The target was an RNA polymerase sigma-70 ECF-like helix-turn-helix domain protein from Pelotomaculum, and the binder was a small designed protein of 63 residues.

Target sequence: MAEVQGSLKASLWERDPVMASQTPISSRMVDWFLYNLPMLKEKVEESVPGATCMVTVVWARTNNTESKIERYAIKRAAVQSLIDVIEKGIKSLHPDQRKIYRLKYRRGFARSDIKKRLYLSSRTIDRRLAEIREALALYLQGVPESDMNEFWRILGND
Starting binder sequence: MYSREKAKKVSRLLQRALWYGEVTEEMREEMEEAIEKLRKSSSENSILLRILRSAYYFVFGDD

This is the structural model for those sequences.
Amino acid sequence: MAEVQGSLKASLWERDPVMASQTPISSRMVDWFLYNLPMLKEKVEESVPGATCMVTVVWARTNNTESKIERYAIKRAAVQSLIDVIEKGIKSLHPDQRKIYRLKYRRGFARSDIKKRLYLSSRTIDRRLAEIREALALYLQGVPESDMNEFWRILGND
Amino acid sequence: MYSREKAKKVSRLLQRALWYGEVTEEMREEMEEAIEKLRKSSSENSILLRILRSAYYFVFGDD
């Protein structure tokens, strides 16, 4: 059967820079999202100063124009939408994978501690971590580019 | 003073670092500058500052 030979090494540094943006989401970036999910949730909470108070202000002050509350809601929705995608990915995990997710990303346990708690081999833990990262990468790649762009735009706001 | 322009610059830095995986000395210097400016203009526990530092470590951290 024919084998593919001499595949062009498009990732070689001698050519156009590796276009990481053209490749699937890296495992490292998935790790960042999984580790920082609580900070993303805090970001959402920071963006809503007080729903009742903001609604009152909007109702009283800005009936004729776009309200600050609506802009806060839009900004919150973009970050919340990404949080929801990540949580959906986590919920799609097999229970055994989800246990490893909690220990590694929420509790910050090292692999040796996870092995002791779950009575698993290093190979099994590494395999399940790869599966977790692949699942989350697929969910994140499924986010429309416009939603992802809005998320990045909002994430940089104070 | 945190302006709309500064917010756009920070958003672009985070996207370049985390989404596009850009690893250059230019990116490092830009992120370090953004972190320092934000540190001076916000509290030590600013969520945005923590996000920026976390992204910086994930891209440029030493092992």
């Amino acid at each position: 059967m024919a084998e593919v030979q001499g595949s062009l090494k498009a990732s070689l540094w001698e050519r156009d820079p590796v276009m990481a943006s053209q490749t699937p989401i890296s495992s490292r970036m998935v790790d960042w999202f999984l580790y920082n999910l609580p900070m993303l949730k805090e970001k959402v909470e920071e963006s809503v100063p007080g729903a009742t108070c903001m609604v009152t202000v909007v109702w009283a002050r800005t009936n004729n124009t776009e309200s600050k509350i609506e802009r806060y809601a839009i900004k919150r929705a973009a970050v919340q939408s990404l949080i929801d995608v990540i949580e959906k990915g986590i919920k799609s995990l097999h229970p055994d994978q989800r246990k490893i997710y909690r220990l590694k990303y929420r509790r910050g346990f090292a692999r040796s501690d996870i092995k002791k708690r779950l009575y698993l081999s290093s190979r099994t833990i590494d395999r399940r971590l790869a599966e977790i990262r692949e699942a989350l990468a697929l969910y994140l790649q499924g986010v429309p580019e416009s939603d992802m762009n809005e998320f990045w735009r909002i994430l940089g706001n104070d | 003073m945190y302006s709309r322009e500064k917010a756009k610059k920070v958003s672009r830095l985070l996207q370049r670092a985390l989404w596009y995986g850009e690893v250059t000395e230019e990116m490092r210097e830009e992120m370090e500058e953004a972190i320092e400016k934000l540190r001076k203009s916000s509290s030590e526990n600013s969520i945005l500052l923590r996000i920026l530092r976390s992204a910086y470590y994930f891209v440029f951290g030493d092992d």

Everything I say about structure or binding came out of a structure prediction model, and none of it was tested in a laboratory.

The site on the target was mostly helical. R28, M29, D31, W32, Y35, N36, M39, K43 and E46 offered a mix of aromatic, greasy and charged side chains; W152, L155, G156 and N157 lay near the end of the chain; and P24 and S26 sat in a loop. The binder addressed this with two helices. From helix 1, V10, L14, Q15 and L18 packed against the target's W152 to G156 stretch and W32. From helix 3, I47, R50, I51, S54 and F58 ran along the target's W32, N36 and M39. Y2 and W19 added contacts from loops.

One edit or a few were made at a time, always on the best design so far, which I'll call the parent.

## Mutant 1: positions 15, 18, 20 and 58

The first mutant combined Q15K and L18V on helix 1, Y20K in the loop and F58Y on helix 3. The edits were likely a setback, and a large one. In the parent, Q15 packed on the target's W152, L18 on its W32 and W152, and F58 on its D31, W32 and Y35. Y20 had no steady partner. The model could not place the mutant reliably, so there were no new contacts to read. Perhaps the shorter valine filled the greasy pocket less well, but four edits moved together. The parent stayed.

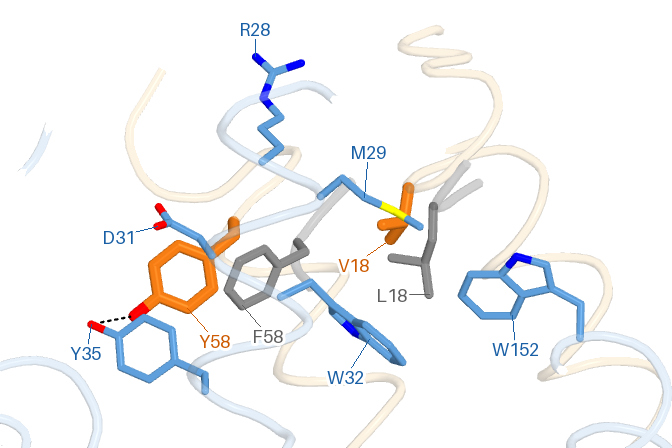
Close-up of F58Y and L18V near target residues W32, Y35 and W152, with the old side chains in gray, the new ones in orange and the target in blue. Only one of the repeated predictions is pictured each time, with dashes for its possible hydrogen bonds; the discussion ignores those that don't recur across predictions.

## Mutant 2: positions 18 and 55

Next came L18F on helix 1 and A55L on helix 3. Affinity class for L18F with A55L: compromised, by prediction, and badly so. L18 had packed between the target's W32 and W152, while A55 just grazed W32. Again no trustworthy placement emerged. Both new side chains were larger, so crowding around W32 is a fair guess, though the pair can't be separated. The parent was kept.

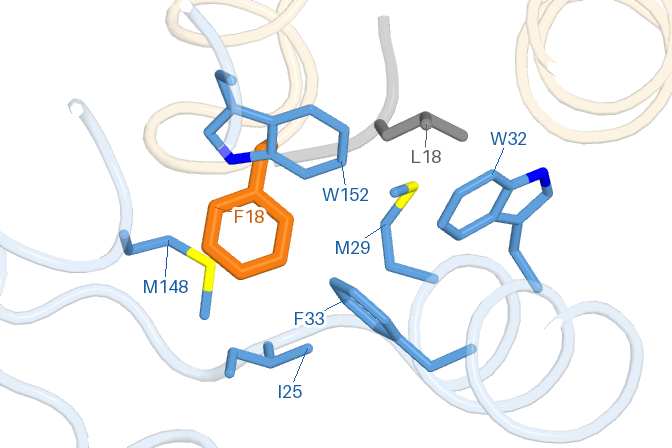
Close-up of L18F beside target residues M29, W32 and W152.

## Mutant 3: positions 2 and 58

This mutant joined Y2F, in the loop at the start of the binder, with F58V on helix 3. Note on Y2F plus F58V: predicted binding went down, by a wide margin. Y2 had used its side chain to hydrogen-bond to the backbone of the target's G156; phenylalanine, lacking the hydroxyl, could not, and kept only a faint touch on D158. V58 still packed on the target's R28, D31 and Y35 but lost W32, along with a backbone hydrogen bond to R28. The whole pose shifted too, and S11 lost its hydrogen bonds to the target's W152 and R153. The parent carried on unchanged.

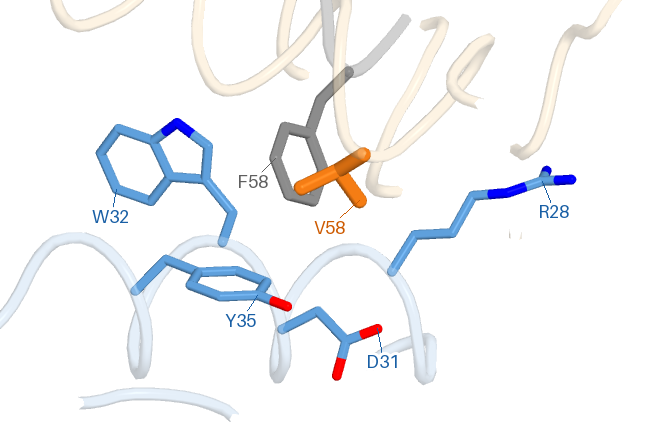
Close-up of F58V near target residues R28, D31, W32 and Y35.

## Mutant 4: position 51

Here there was a single edit, I51L, in the middle of helix 3. Entry for I51L: relative to the parent, predicted binding improved clearly. I51 had packed on the target's W32, M39 and L155. L51 kept W32 and M39, exchanged L155 for N36, and its backbone hydrogen-bonded to W32. The pose shifted as well: S11 now reached the target's L155 and L14 reached W32, while Y2 lost all its contacts. Leucine, equally greasy but differently branched, may simply have suited this surface better. I51L became the new parent.

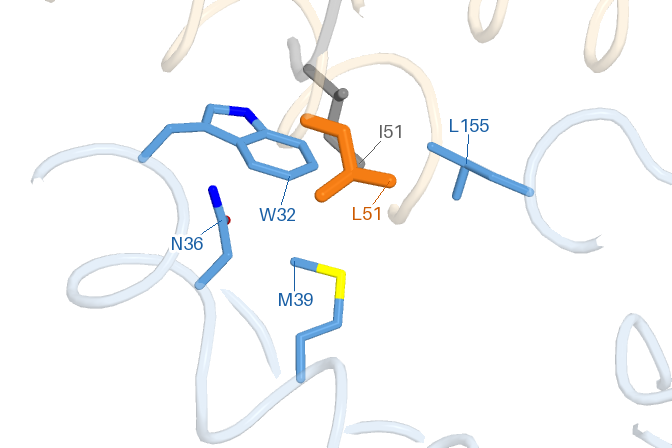
Close-up of I51L against target residues W32, N36, M39 and L155.

## Mutant 5: positions 20 and 58

Two edits followed, Y20D in the loop and F58P on helix 3. With Y20D and F58P, the predicted hold of the binder on the target loosened severely. Y20 had packed on the target's Q22, and F58 on its D31, W32 and Y35. No dependable pose came back. Proline tends to disrupt a helix, which could well have hurt at position 58, but the aspartate was there too. The parent held its place.

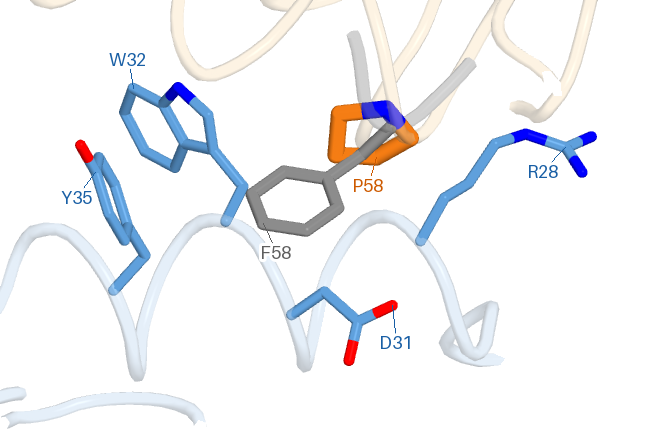
Close-up of F58P, laid onto the earlier design's pose, near target residues D31, W32 and Y35.

## Mutant 6: positions 4 and 47

Now R4T, early in helix 1, and I47L on helix 3. Together they were likely a setback, again a large one. Yet the contacts barely moved. R4 had only brushed the target's G156 and N157, and T4 still brushed G156. I47 had packed on the target's M39; L47 did the same and added K43. Nothing in those contacts explains so big a predicted drop, and I'd rather say so than invent a reason. The parent remained.

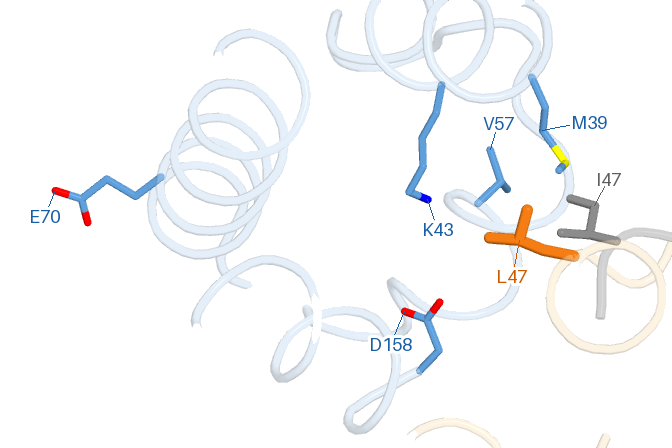
Close-up of I47L near target residues M39 and K43.

## Mutant 7: positions 11, 14, 46 and 55

This one carried S11A and L14I on helix 1, with S46N and A55E on helix 3. Affinity class for the foursome: compromised, by prediction, and heavily. In the parent, S11 hydrogen-bonded to the backbone of the target's W152 and packed on L155, L14 packed on W32 and W152, A55 skimmed W32, and S46 touched nothing steadily. The mutant's pose was too uncertain to read. Glutamate would have put a charge close to the target's W32, one possible cost among several. The parent was retained.

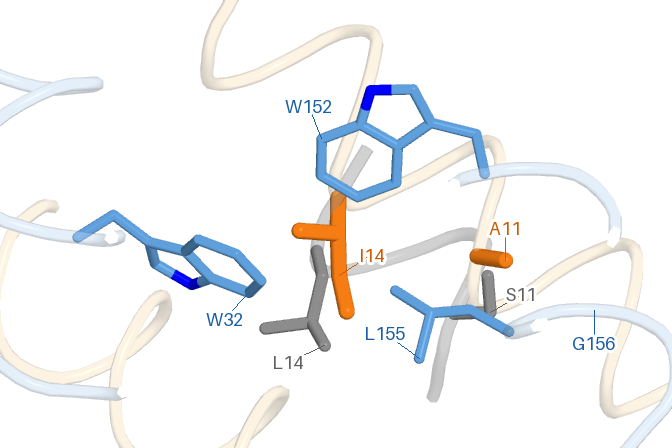
Close-up of S11A and L14I near target residues W32, W152 and L155.

## Mutant 8: positions 7 and 11

The next pair sat on one helix: A7N and S11F, both on helix 1. Note on A7N with S11F: predicted binding went down, and far down. A7 had packed on the target's G156, and S11 had bonded to the W152 backbone and rested on L155. Once more the model gave no placement it could stand behind. Both side chains grew, so a lack of room is plausible, with no telling which mattered more. We kept the parent.

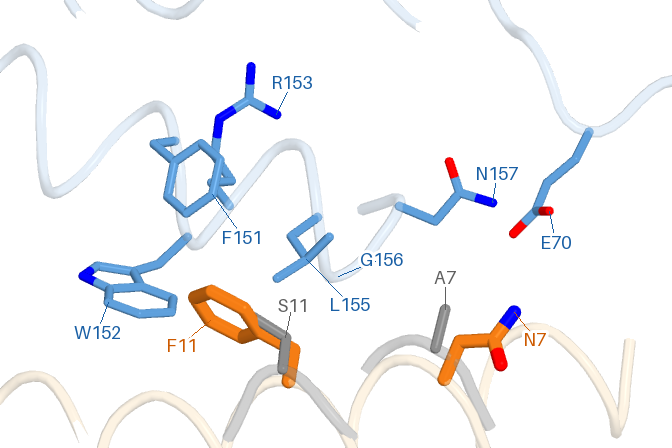
Close-up of S11F and A7N, laid onto the earlier design's pose, near target residues W152, L155 and G156.

## Mutant 9: positions 11 and 20

Position 11 came up again, as S11V on helix 1, together with Y20P in the loop. Entry for S11V and Y20P: relative to the parent, predicted binding improved clearly. V11 gave up serine's hydrogen bond to the target's W152 but packed on L155 and G156. P20 left the target's Q22 and packed on P24 and S26. Nearby, the backbones of A17, W19 and G21 all hydrogen-bonded to the target's R28, while W19 lost M29 and M148. A greasier side chain facing L155 probably helped, though the two edits share the credit. This mutant became the parent.

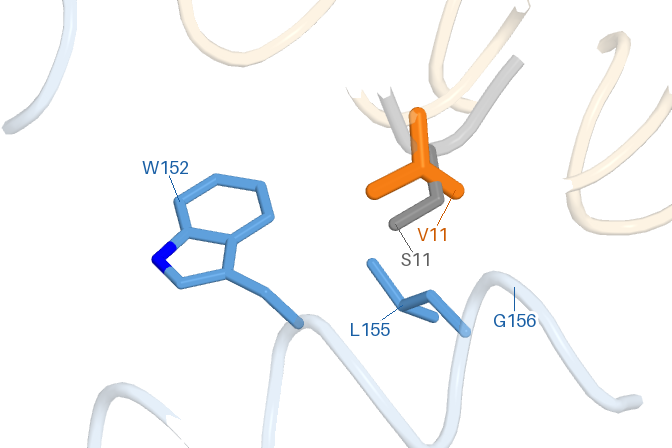
Close-up of S11V against target residues W152, L155 and G156.

## Mutant 10: positions 7, 8, 20 and 54

Four edits arrived at once: A7L and K8I on helix 1, P20S in the loop and S54L on helix 3. With them, the predicted hold on the target loosened drastically. A7 had packed on the target's G156, K8 had skimmed it, and P20 had packed on P24 and S26. S54 had hydrogen-bonded to the target's W32 and N36 and packed on Y35. No reliable pose was found. Leucine cannot replace serine's side-chain hydrogen bonds, a likely loss, but only one of four changes. The parent stood.

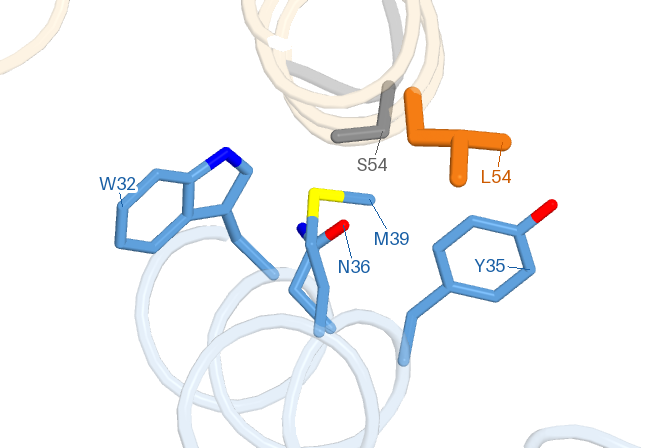
Close-up of S54L, laid onto the earlier design's pose, near target residues W32, Y35 and N36.

## Mutant 11: position 53

A lone edit this time, R53E on helix 3, which reversed a charge. It was likely a wash. R53 had no steady contact with the target, and neither did E53. A side chain that meets nothing probably has little to lose, even when its charge flips. With no gain to carry forward, the parent kept its arginine.

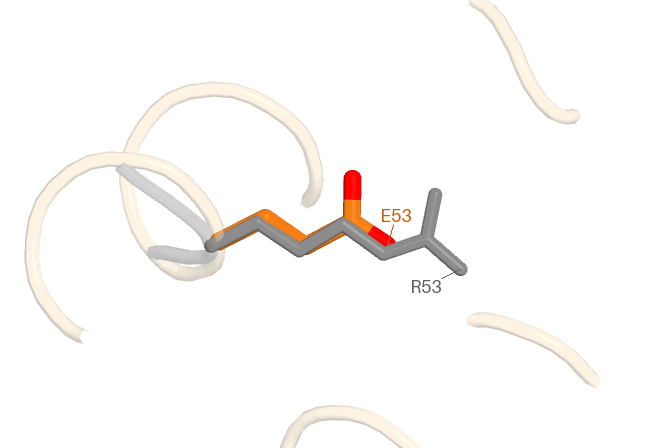
Close-up of R53E, where no target residue lies close enough to be drawn.

## Mutant 12: positions 1, 47, 50 and 55

This mutant had M1Q at the very start of the chain, and I47Y, R50L and A55V on helix 3. Affinity class for the set: compromised, by prediction, and strongly. I47 had packed on the target's M39 and K43, and R50 on M39; M1 and A55 made only glancing contact with N157 and W32. The new arrangement could not be modelled with confidence. Tyrosine's bulk may have been awkward beside M39, but the other three edits blur the picture. The parent was untouched.

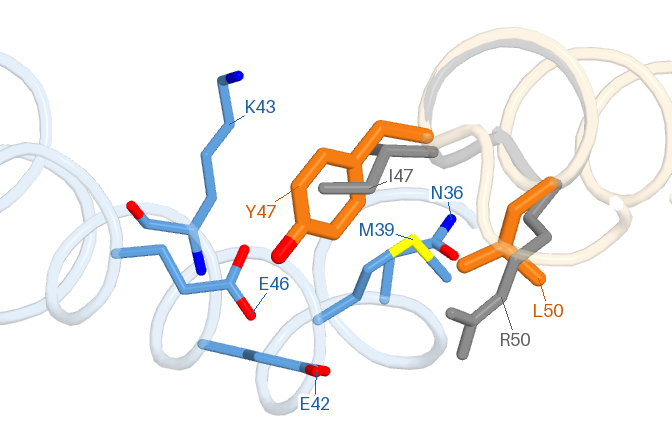
Close-up of I47Y and R50L, laid onto the earlier design's pose, near target residues M39, E42 and K43.

## Mutant 13: positions 15 and 55

Two edits seen before, in other company, now came as a pair: Q15K on helix 1 and A55E on helix 3. Note on Q15K with A55E: predicted binding went down, very markedly. Q15 had packed on the target's W152 and A55 had grazed W32. Neither new contact could be read, for want of a solid pose. Each edit set a charge near a tryptophan, which may have been unwelcome, but their shares remain unknown. The parent survived.

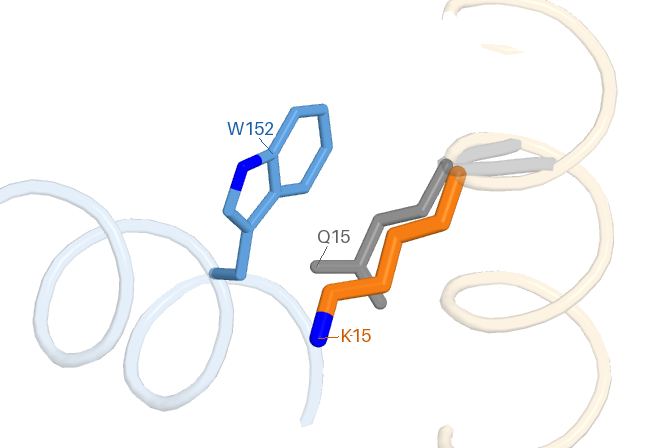
Close-up of Q15K beside target residue W152.

## Mutant 14: positions 18 and 59

L18F returned on helix 1, now with V59F on helix 3. Entry for L18F and V59F: relative to the parent, predicted binding deteriorated sharply. By now L18 packed on the target's M29 and W32, and its backbone hydrogen-bonded to S26. V59 packed on the target's R28. The model lost confidence in the placement altogether. Two larger aromatic rings may have been too much for the space available, though that is only an inference. The parent was kept.

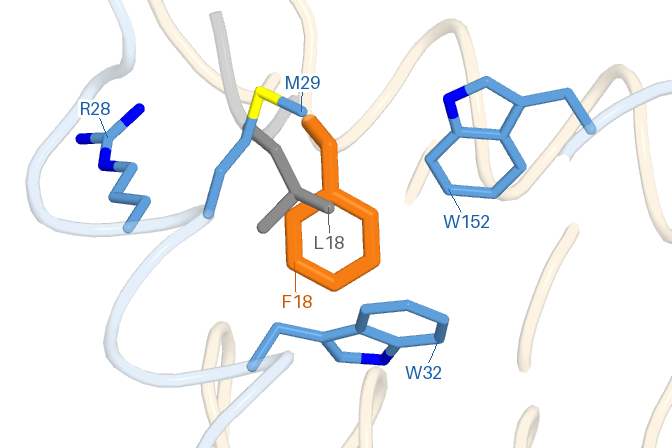
Close-up of L18F near target residues R28, M29 and W32.

## Mutant 15: positions 19, 46, 47 and 58

This was another foursome: W19A in the loop, and S46R, I47Q and F58I on helix 3. With these edits, the predicted hold of the binder on the target tightened, a clear gain. A19 dropped tryptophan's packing on the target's T23 and P24 but kept the backbone hydrogen bond to R28. R46, like S46, touched nothing steadily. Q47 stayed on M39, gave up K43 and hydrogen-bonded to E46, as a polar side chain can. I58 kept the target's D31, W32 and Y35 and added R28. S54 lost its packing on Y35. Which edit did the work can't be said, but all four passed into the new parent.

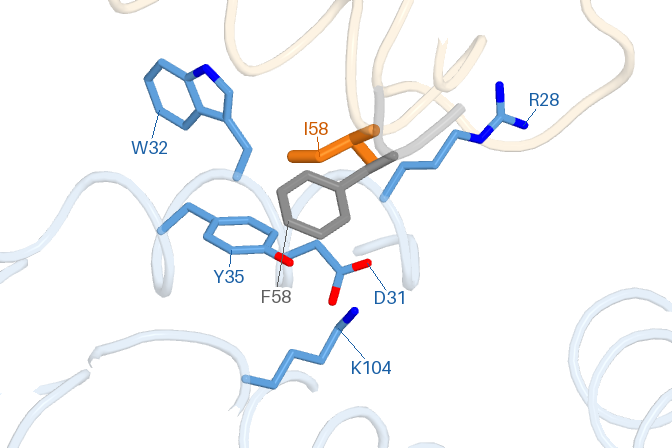
Close-up of F58I near target residues R28, D31, W32 and Y35.

## Mutant 16: positions 50 and 58

Both edits here were on helix 3: R50K and I58M. They were likely a setback, of moderate size. K50 packed on the target's M39 just as R50 had, and kept the positive charge. M58 held D31, W32 and Y35 but let go of R28. That lost contact may account for some of the drop, though R50K can't be cleared. The parent kept both of its residues.

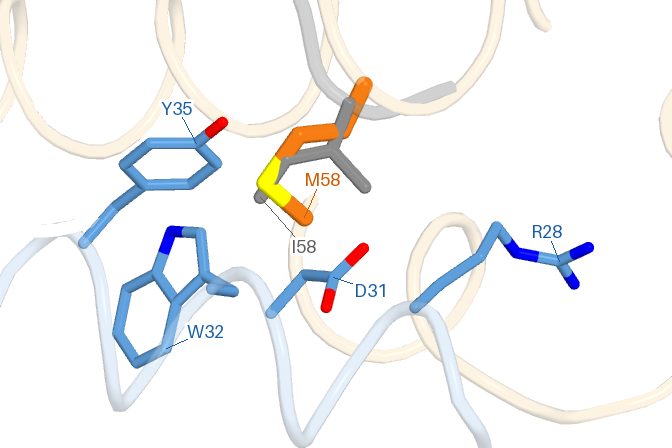
Close-up of I58M near target residues R28, D31, W32 and Y35.

## Mutant 17: positions 7, 18, 23 and 47

Then came A7N and L18Y on helix 1, V23I in a loop and Q47M on helix 3. Affinity class for this group: compromised, by prediction, and severely. L18 had packed on the target's R28, M29 and W32, A7 on G156, and V23 had hardly met R28. Q47 had packed on M39 and bonded to E46, a bond methionine's side chain would be poorly suited to replace. No firm pose was available to show what took over. The parent went on.

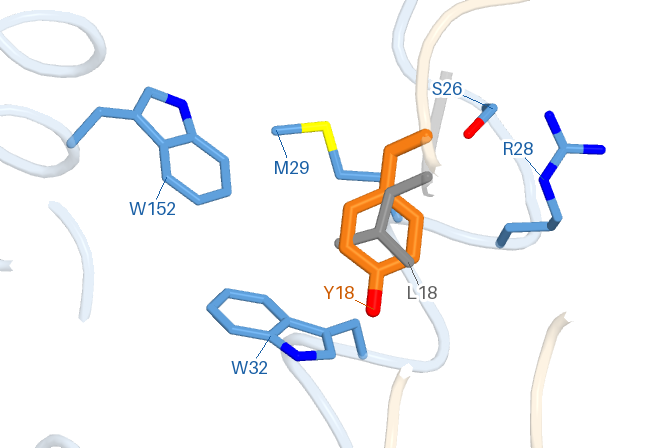
Close-up of L18Y near target residues R28, M29 and W32.

## Mutant 18: position 7

A7P stood alone, a proline within helix 1. Note on A7P: predicted binding stayed put, more or less. P7 packed on the target's G156 as A7 had. K8 picked up G156 too, while L14 lost its packing on W152. Those small changes may have offset each other. The parent kept its alanine.

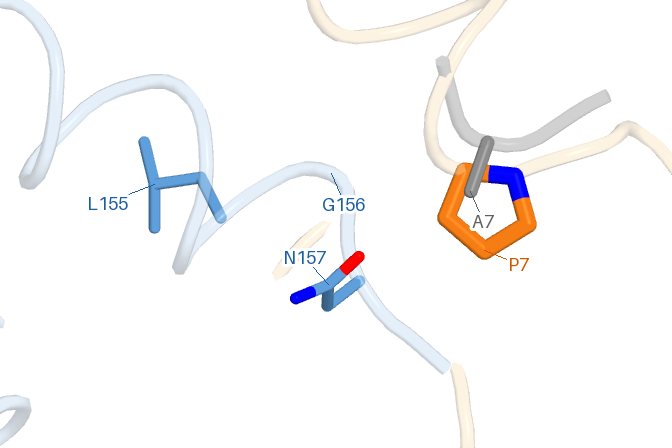
Close-up of A7P near target residues L155, G156 and N157.

## Mutant 19: position 14

Last came L14M, also alone, on helix 1. Entry for L14M: relative to the parent, predicted binding persisted about unchanged. M14 kept the target's W32 but lost W152, and G156 was now met by K8 instead of A7. Methionine is also greasy and of similar size, which may be why so little changed. The parent therefore finished as the overall best: the design from mutant 15, predicted to bind far better than the start.

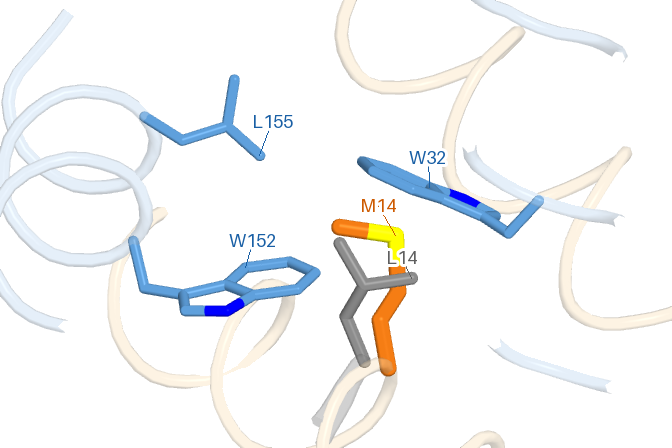
Close-up of L14M near target residues W32, W152 and L155.

Final binder sequence: MYSREKAKKVVRLLQRALAPGEVTEEMREEMEEAIEKLRKSSSENRQLLRLLRSAYYIVFGDD

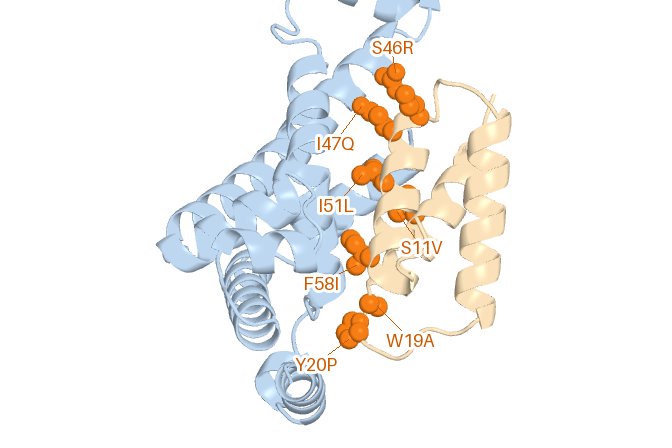
The whole final complex, target in pale blue and binder in pale orange, with the side chains that differ from the start as orange spheres.

## What this target wants

The predictions favored a greasy seam along helix 3 of the binder. Leucine at 51, facing the target's W32, N36 and M39, has the firmest support, because it was tried alone. At 58, isoleucine came in with a winning group; tyrosine, valine, proline and methionine all sat in losing ones. Between them, serine at 54 hydrogen-bonded to the target's W32 and N36, and its one replacement, leucine, fell in a failed group. Glutamine at 47 paired with E46, while arginine at 50 lay on M39.

On helix 1, the predictions favored leucine at 18, since valine, phenylalanine and tyrosine all failed there, though never alone. Valine at 11 suited L155 and G156, where alanine and phenylalanine had failed in company. Position 14 accepted leucine or methionine. Position 7 tolerated alanine or proline beside G156, but asparagine and leucine appeared only in losing groups. In the loop, proline at 20 met the target's P24 and S26, near backbone hydrogen bonds to R28.

As for what to avoid, the predictions spoke, with less certainty, against lysine at 15 and against anything larger than alanine at 55. Position 53, out of contact, seemed free to vary.